# Nanobody design against a Bacteroidota helix-turn-helix protein

The target was a helix-turn-helix protein from Bacteroidota, possibly one domain of a longer chain. Its binding site was mostly helical, mixing hydrophobic and charged side chains with exposed loop backbone.

Target sequence: MKEISSEEKRLLINLANRIKSLRIEKGYSNYEHFANDSGISRTQYGRYEQGDNLKFLTLCKVLDGLGITLKEFFSEGFDH

Starting nanobody: QVKLQQSGGGLVQPGGSLRLSCAASESISNIYRAGWYRQAPGNQRELVATISSLGFINYADSVKGRFTISRDNAKNTVYLQMNNLEPGDTAVYYCNLERKLARFEFRDYWGQGTQVTVSS

Backbone model:
């Protein structure tokens, strides 16, 4: 529900921003096209870019669609 | 330069099984995606199965439940187990390795092809 702390919400926003920035860097201006190409529901993917919490394995599926390793994904945008 | 050596094809009766192997000449630890494709005479090359470095697997609908892709990083080898083979599976099978060069840069390497023939 709405029991996520402000610190936890910041982490989820960082996650969403990292996913979005990598999608754009890969050349997908339209997130629905990326979701389709990655085999992810467009509605669900949209929520991940809005800061919804997601399971780790779901994140891995997003990274697979991006062509990004876990190391690359977490290399920036989190430790500030 | 990565060289791919394929093996395991041949002639088999319907309902039979074959296991294809694709051995790389060097470590596949930096391979982001591996896959198997096939091409029957008069057709375009089509995807059969892929496996990513994160372990995600994709199969063509026509082979789901019958084929299994796997990789063994210690042996630098990718496998395709093909069960319950049908005449429609007759094709030359190619393995592909997608080596990651940079964040969004990949290089494809292709095996020489292995004939699989399912007699009717």
């Amino acid at each position: 529900m709405k029991e996520i702390s402000s610190e936890e919400k910041r982490l989820l926003i960082n996650l969403a921003n990292r996913i979005k920035s990598l999608r754009i860097e890969k050349g997908y201006s339209n997130y629905e096209h990326f979701a389709n190409d990655s085999g992810i529901s467009r509605t669900q993917y949209g929520r991940y870019e809005q800061g919804d919490n997601l399971k780790f394995l779901t994140l891995c599926k997003v990274l697979d669609g991006l062509g990004i390793t876990l190391k690359e994904f977490f290399s920036e945008g989190f430790d500030h | 330069q990565v060289k791919l050596q394929q093996s395991g094809g041949g002639l088999v009766q319907p309902g039979g099984s074959l296991r294809l192997s694709c051995a790389a000449s060097e470590s596949i630890s930096n391979i982001y995606r591996a896959g198997w494709y096939r091409q029957a005479p008069g057709n375009q090359r089509e995807l059969v199965a892929t496996i990513s470095s994160l372990g995600f697997i994709n199969y063509a609908d026509s082979v789901k439940g019958r084929f299994t892709i796997s990789r063994d990083n210690a042996k630098n080898t990718v496998y395709l187990q093909m069960n319950n083979l049908e005449p429609g599976d007759t094709a030359v099978y190619y393995c592909n390795l997608e080596r990651k060069l940079a964040r969004f840069e990949f290089r494809d390497y292709w095996g020489q092809g292995t004939q699989v023939t399912v007699s009717s």

All structures and outcomes here were computed, and none was measured. Numbering runs sequentially along each chain rather than by an antibody scheme. Every swap was made in the binder, and each mutant was built on and compared with the running best.

## Mutant 1

Ser52→Thr + Phe56→Leu + Phe104→Leu was predicted to weaken binding greatly. In the binder's CDR2, Ser52 had hydrogen-bonded to target Asp64, and Phe56 had rested on target Cys60, Lys61 and Asp64. In CDR3, Phe104 had covered target Leu22, Glu25, Lys26 and Ile68. Removing both rings may have cost packing, but the mutant could not be placed reliably.

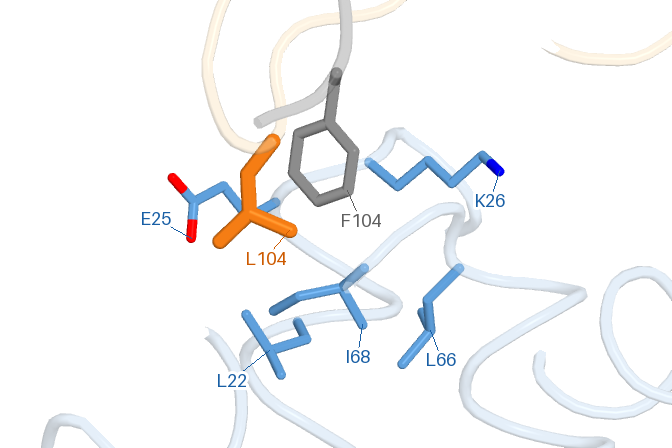
Phe104→Leu near target Leu22, Glu25, Lys26 and Ile68, with the old side chain gray, the new one orange and target residues blue. These views use one predicted model apiece and draw its polar contacts as dashes; only those that persist from model to model count as bonds in the text.

## Mutant 2

With Ser52→Arg + Leu54→Ile + Phe104→Leu, the modelled interface deteriorated. Leu54 of CDR2 had occupied a largely hydrophobic patch formed by target Cys60, Leu63, Asp64 and Leu70. The new contacts were uncertain, though a long arginine may have crowded target Asp64 despite their complementary charges.

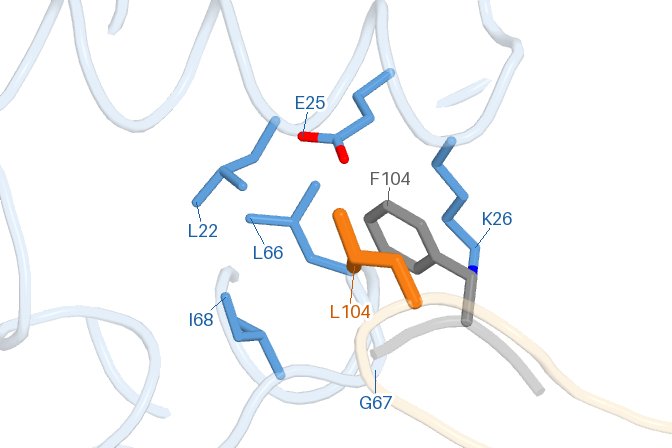
Phe104→Leu beside target Leu22, Glu25, Lys26 and Ile68.

## Mutant 3

Tyr32→Phe + Phe104→Leu left predicted binding about the same, and the starting design stayed the running best. Without its hydroxyl, CDR1 residue 32 lost hydrogen bonds to the backbone of target Leu63 and Ile68. Binder Leu104 no longer reached target Leu22, and binder Leu54 lost packing. A new hydrogen bond from binder Asn58 to the target's Asp37 backbone may have helped compensate.

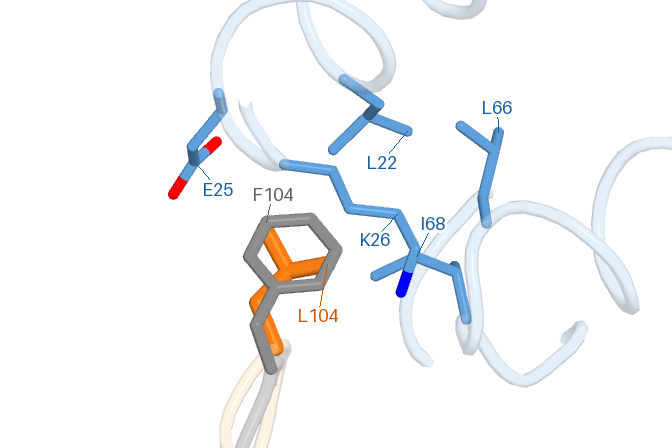
Phe104→Leu with target Leu22, Glu25, Lys26 and Ile68.

## Mutant 4

Ser52→Lys + Leu54→Gly + Phe104→Met was computed to be highly unfavorable. Glycine left no side chain for the patch around target Leu63 and Leu70, while lysine added bulk where serine had bonded to target Asp64. Either could have mattered, but no dependable model of the complex emerged.

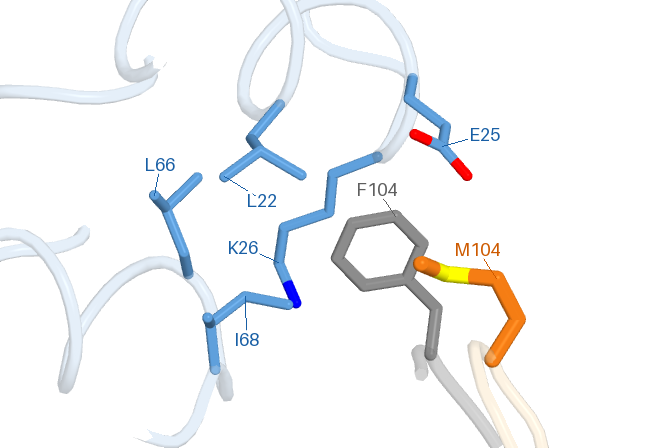
Phe104→Met, overlaid on the earlier pose, near target Leu22, Glu25 and Lys26.

## Mutant 5

Phe56→Asn + Lys100→Tyr was predicted to impair binding. Lys100 in CDR3 had formed a salt bridge with target Glu72 and a hydrogen bond to the target's Gly67 backbone. The mutant's placement was unclear, but losing both that charge and the ring over target Cys60 was a plausible cause.

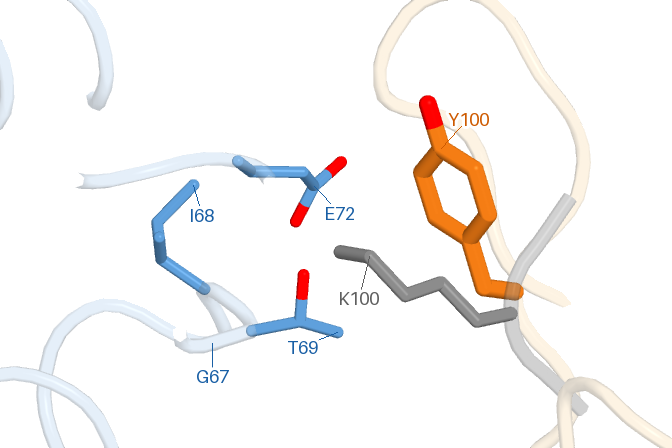
Lys100→Tyr, overlaid on the earlier pose, near target Gly67, Thr69 and Glu72.

## Mutant 6

With Ser52→Gly + Leu54→Phe + Phe106→Trp, the modelled interaction got much stronger, and this became the running best. The binder shifted, and its Gly52 gave up the serine's hydrogen bond, while the backbone of its Ser53 and Phe54 now bonded to target Asp64. Phe54 kept the leucine's packing partners.

In CDR3, Trp106 left target Gly67 to lie against target Glu25 and Lys26, hydrogen-bonding to Glu25 as phenylalanine could not. Glycine may have let CDR2 settle closer while the larger rings filled more surface, but no swap was tested alone.

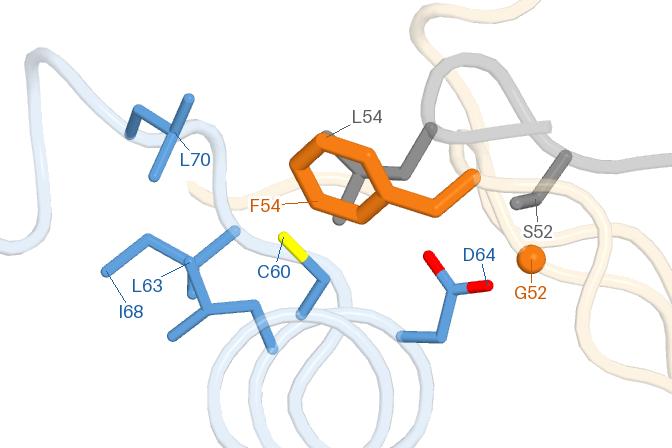
Leu54→Phe + Ser52→Gly near target Cys60, Leu63, Asp64 and Leu70.

## Mutant 7

Phe54→Arg + Glu98→Tyr + Trp106→Asp was predicted to impair binding severely. The swaps removed the salt bridge from CDR3's Glu98 to target Lys26, offered a charge to the hydrophobic patch, and put an acid where tryptophan had met target Glu25. All looked like chemical mismatches, although the new geometry was unresolved.

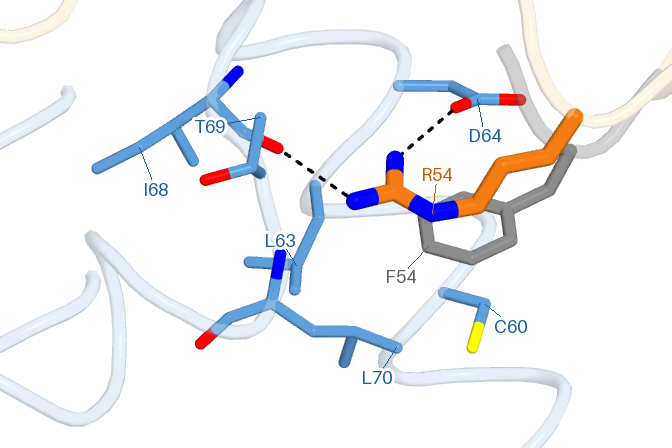
Phe54→Arg near target Cys60, Leu63, Asp64 and Leu70.

## Mutant 8

After Phe56→Leu + Arg103→His, the modelled interface deteriorated sharply. In the running best, Arg103 of CDR3 had formed a salt bridge with target Glu76, which a mostly neutral histidine would struggle to keep. Leucine may also have covered target Cys60 and Lys61 less fully, but there was no trustworthy pose to check.

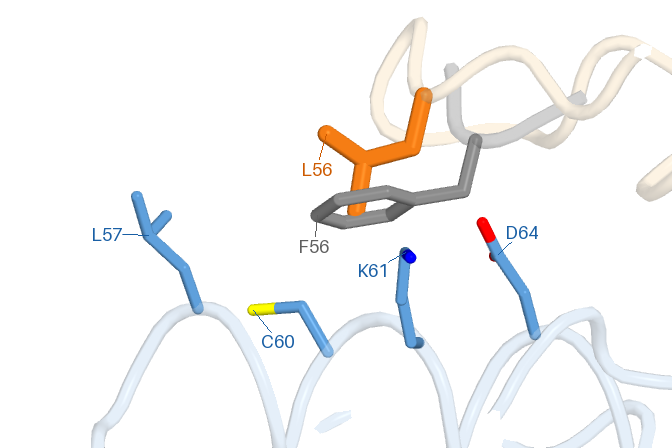
Phe56→Leu near target Leu57, Cys60, Lys61 and Asp64.

## Mutant 9

Gly52→Pro + Phe56→Asn made the modelled interaction much weaker, leaving the binder's position uncertain. Proline may have distorted the CDR2 backbone around target Asp64, and a small polar asparagine was probably a poor substitute for the ring against target Cys60 and Lys61.

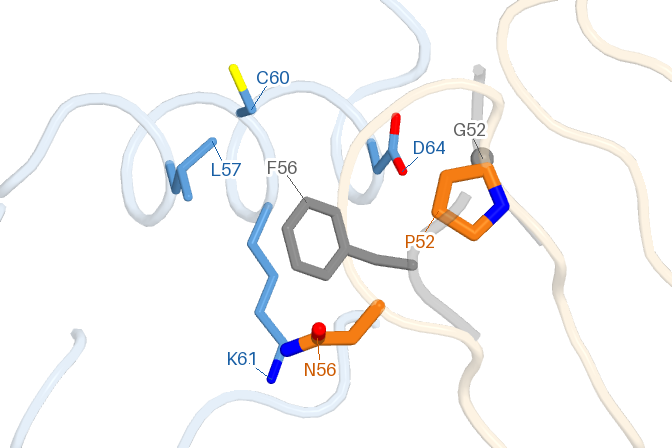
Phe56→Asn + Gly52→Pro, overlaid on the earlier pose, near target Cys60, Lys61 and Asp64.

## Mutant 10

Arg33→Pro + Phe54→Glu + Phe56→Ala was computed to be very unfavorable. Arg33 in CDR1 had hydrogen-bonded to the target's Asp64 backbone, a role proline was unlikely to fill. Both CDR2 rings also disappeared, and glutamate may have repelled that same aspartate. No reliable arrangement was found.

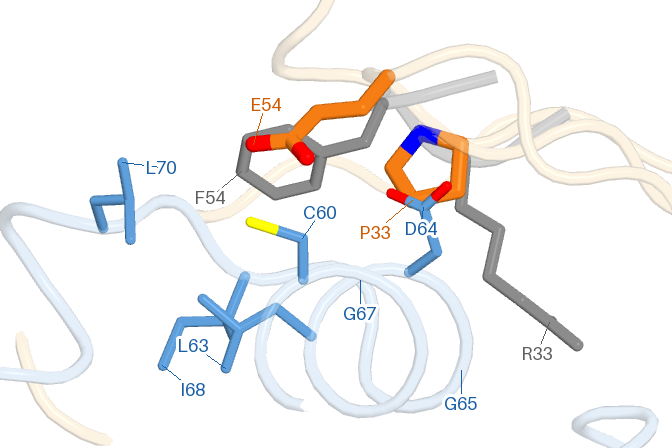
Phe54→Glu + Arg33→Pro, overlaid on the earlier pose, near target Leu63, Asp64 and Gly67.

## Mutant 11

Phe54→Leu + Trp106→Tyr was predicted to weaken binding substantially. Binder Leu54 still touched target Cys60 and Leu70 but lost Leu63 and Asp64. Binder Tyr106 bonded to the target's Gly67 backbone instead of Glu25. The pose moved and binder Ser53 lost its bond to target Asp64, suggesting that even conservative replacements could disturb the fit.

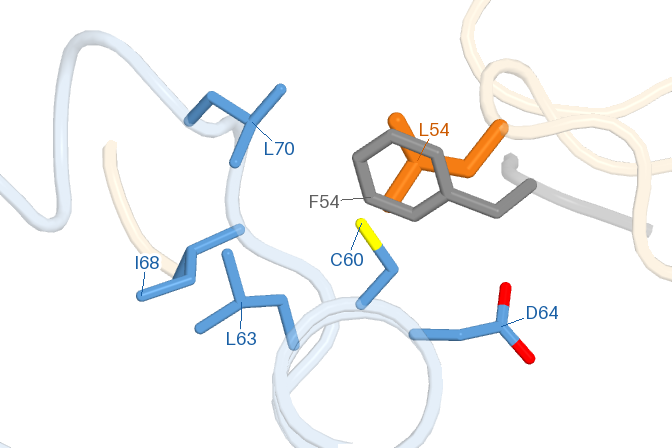
Phe54→Leu near target Cys60, Leu63, Asp64 and Leu70.

## Mutant 12

With Asn58→Tyr + Phe104→Trp + Trp106→Phe, the modelled interface deteriorated greatly. Asn58 of CDR2 had hydrogen-bonded to the backbone of target Asn36 and Asp37, whereas tyrosine found no lasting partner. Binder Trp104 made broad contact around target Glu25, while binder Phe106 lay on target Gly67 in a shifted pose. The relocated tryptophan apparently could not offset the losses.

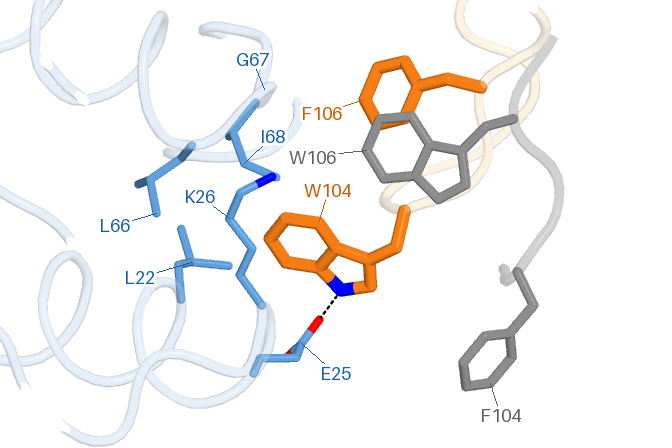
Phe104→Trp + Trp106→Phe near target Glu25, Lys26 and Gly67, with the old binder overlaid on the new pose.

## Mutant 13

Ala102→Gly + Trp106→His was computed to be strongly unfavorable. CDR3 residue 102 only grazed the target before and after, while the smaller His106 lost the tryptophan's hold on target Glu25 and Lys26. The binder shifted and shed hydrogen bonds from its Gly55 and Asn58. The missing indole seemed the likelier cause, although glycine may have loosened the loop.

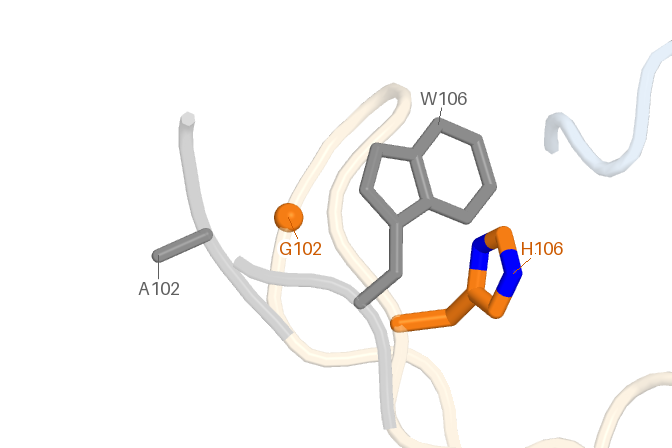
Trp106→His + Ala102→Gly, with the old binder overlaid on the new pose and no target residue close enough to draw.

## Mutant 14

Ser29→Phe + Lys100→Arg + Leu101→Val was predicted to strengthen binding, and all three swaps were carried forward. Binder Lys100 had formed a salt bridge with target Glu25. Arginine's broad charged group bridged both Glu25 and Glu72, despite the target's like-charged Arg18 nearby. This was a plausible but unisolated source of the gain, since binder Phe29 made no stable contact and Val101 only brushed target Glu72.

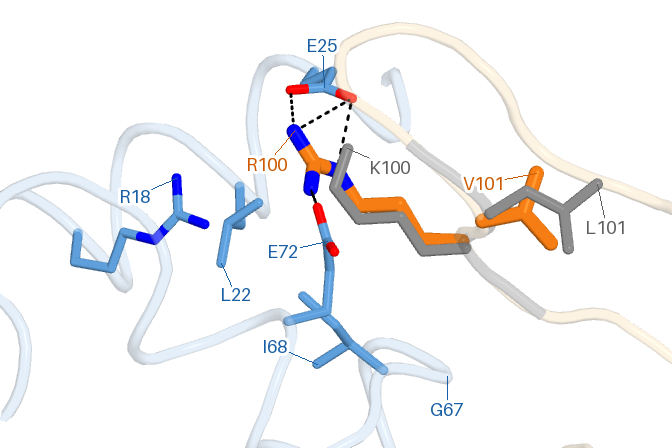
Lys100→Arg + Leu101→Val near target Arg18, Leu22, Glu25 and Glu72.

## Mutant 15

After Phe54→Leu + Glu98→Thr + Arg100→Lys, the modelled interaction got far weaker. Binder Leu54 fell short of target Leu63, and the salt bridges from binder positions 98 and 100 to target Lys26, Glu25 and Glu72 vanished. Binder Trp106 also lost its hydrogen bond to target Glu25, suggesting that these polar contacts supported one another.

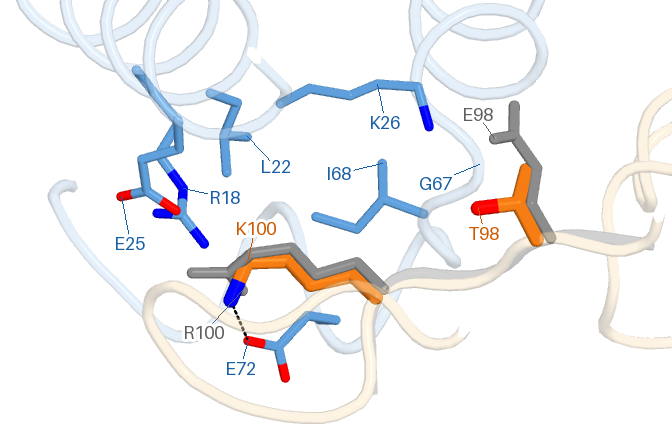
Arg100→Lys + Glu98→Thr near target Glu25, Lys26 and Glu72.

## Mutant 16

With Ile31→Leu + Ala34→Thr, the modelled interface improved, and both CDR1 swaps were kept. Residue 31 lay against target Thr69 before and after, and residue 34 had no persistent target contact in either form. The contacts did not explain the gain.

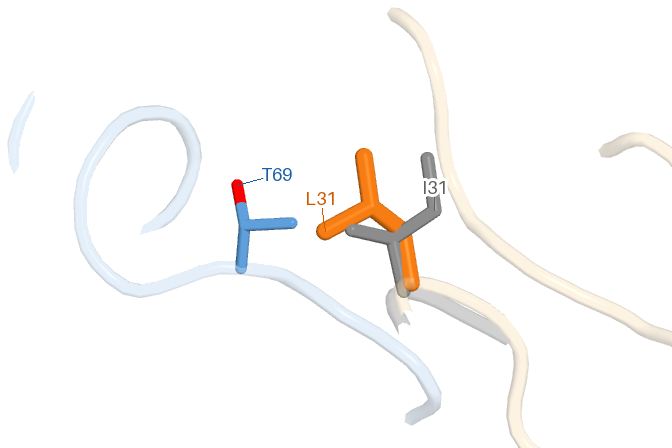
Ile31→Leu beside target Thr69.

## The final design and what the target wants

Mutant 16 was the best overall, with predicted binding far better than the start. It carried Ser29→Phe + Ile31→Leu + Ala34→Thr + Ser52→Gly + Leu54→Phe + Lys100→Arg + Leu101→Val + Phe106→Trp.

Final sequence: QVKLQQSGGGLVQPGGSLRLSCAASESIFNLYRTGWYRQAPGNQRELVATIGSFGFINYADSVKGRFTISRDNAKNTVYLQMNNLEPGDTAVYYCNLERRVARFEWRDYWGQGTQVTVSS

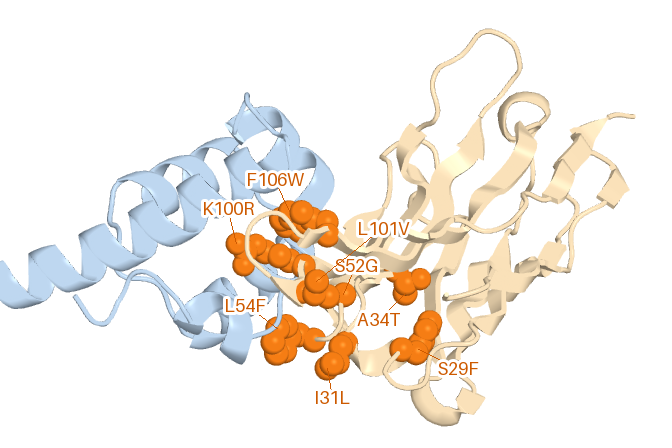
The final complex, with the target pale blue, the binder pale orange and side chains that differ from the start as orange spheres.

In CDR2, the predictions favored phenylalanines at 54 and 56 over the target surface around Cys60, with glycine at 52 and the loop's backbone bonded to target Asp64. They also favored keeping binder Asn58 against the backbone of target Asn36 and Asp37. In CDR3, they favored an acid at 98 for target Lys26, arginine at 100 between target Glu25 and Glu72, and tryptophan at 106 for both packing and hydrogen bonding at target Glu25.

The predictions argued against bulky residues or proline at binder position 52, smaller or charged replacements for the CDR2 rings, smaller rings at 106, and removal of the CDR3 salt bridges. Because every mutant combined swaps, these preferences remained inferences about residues acting together.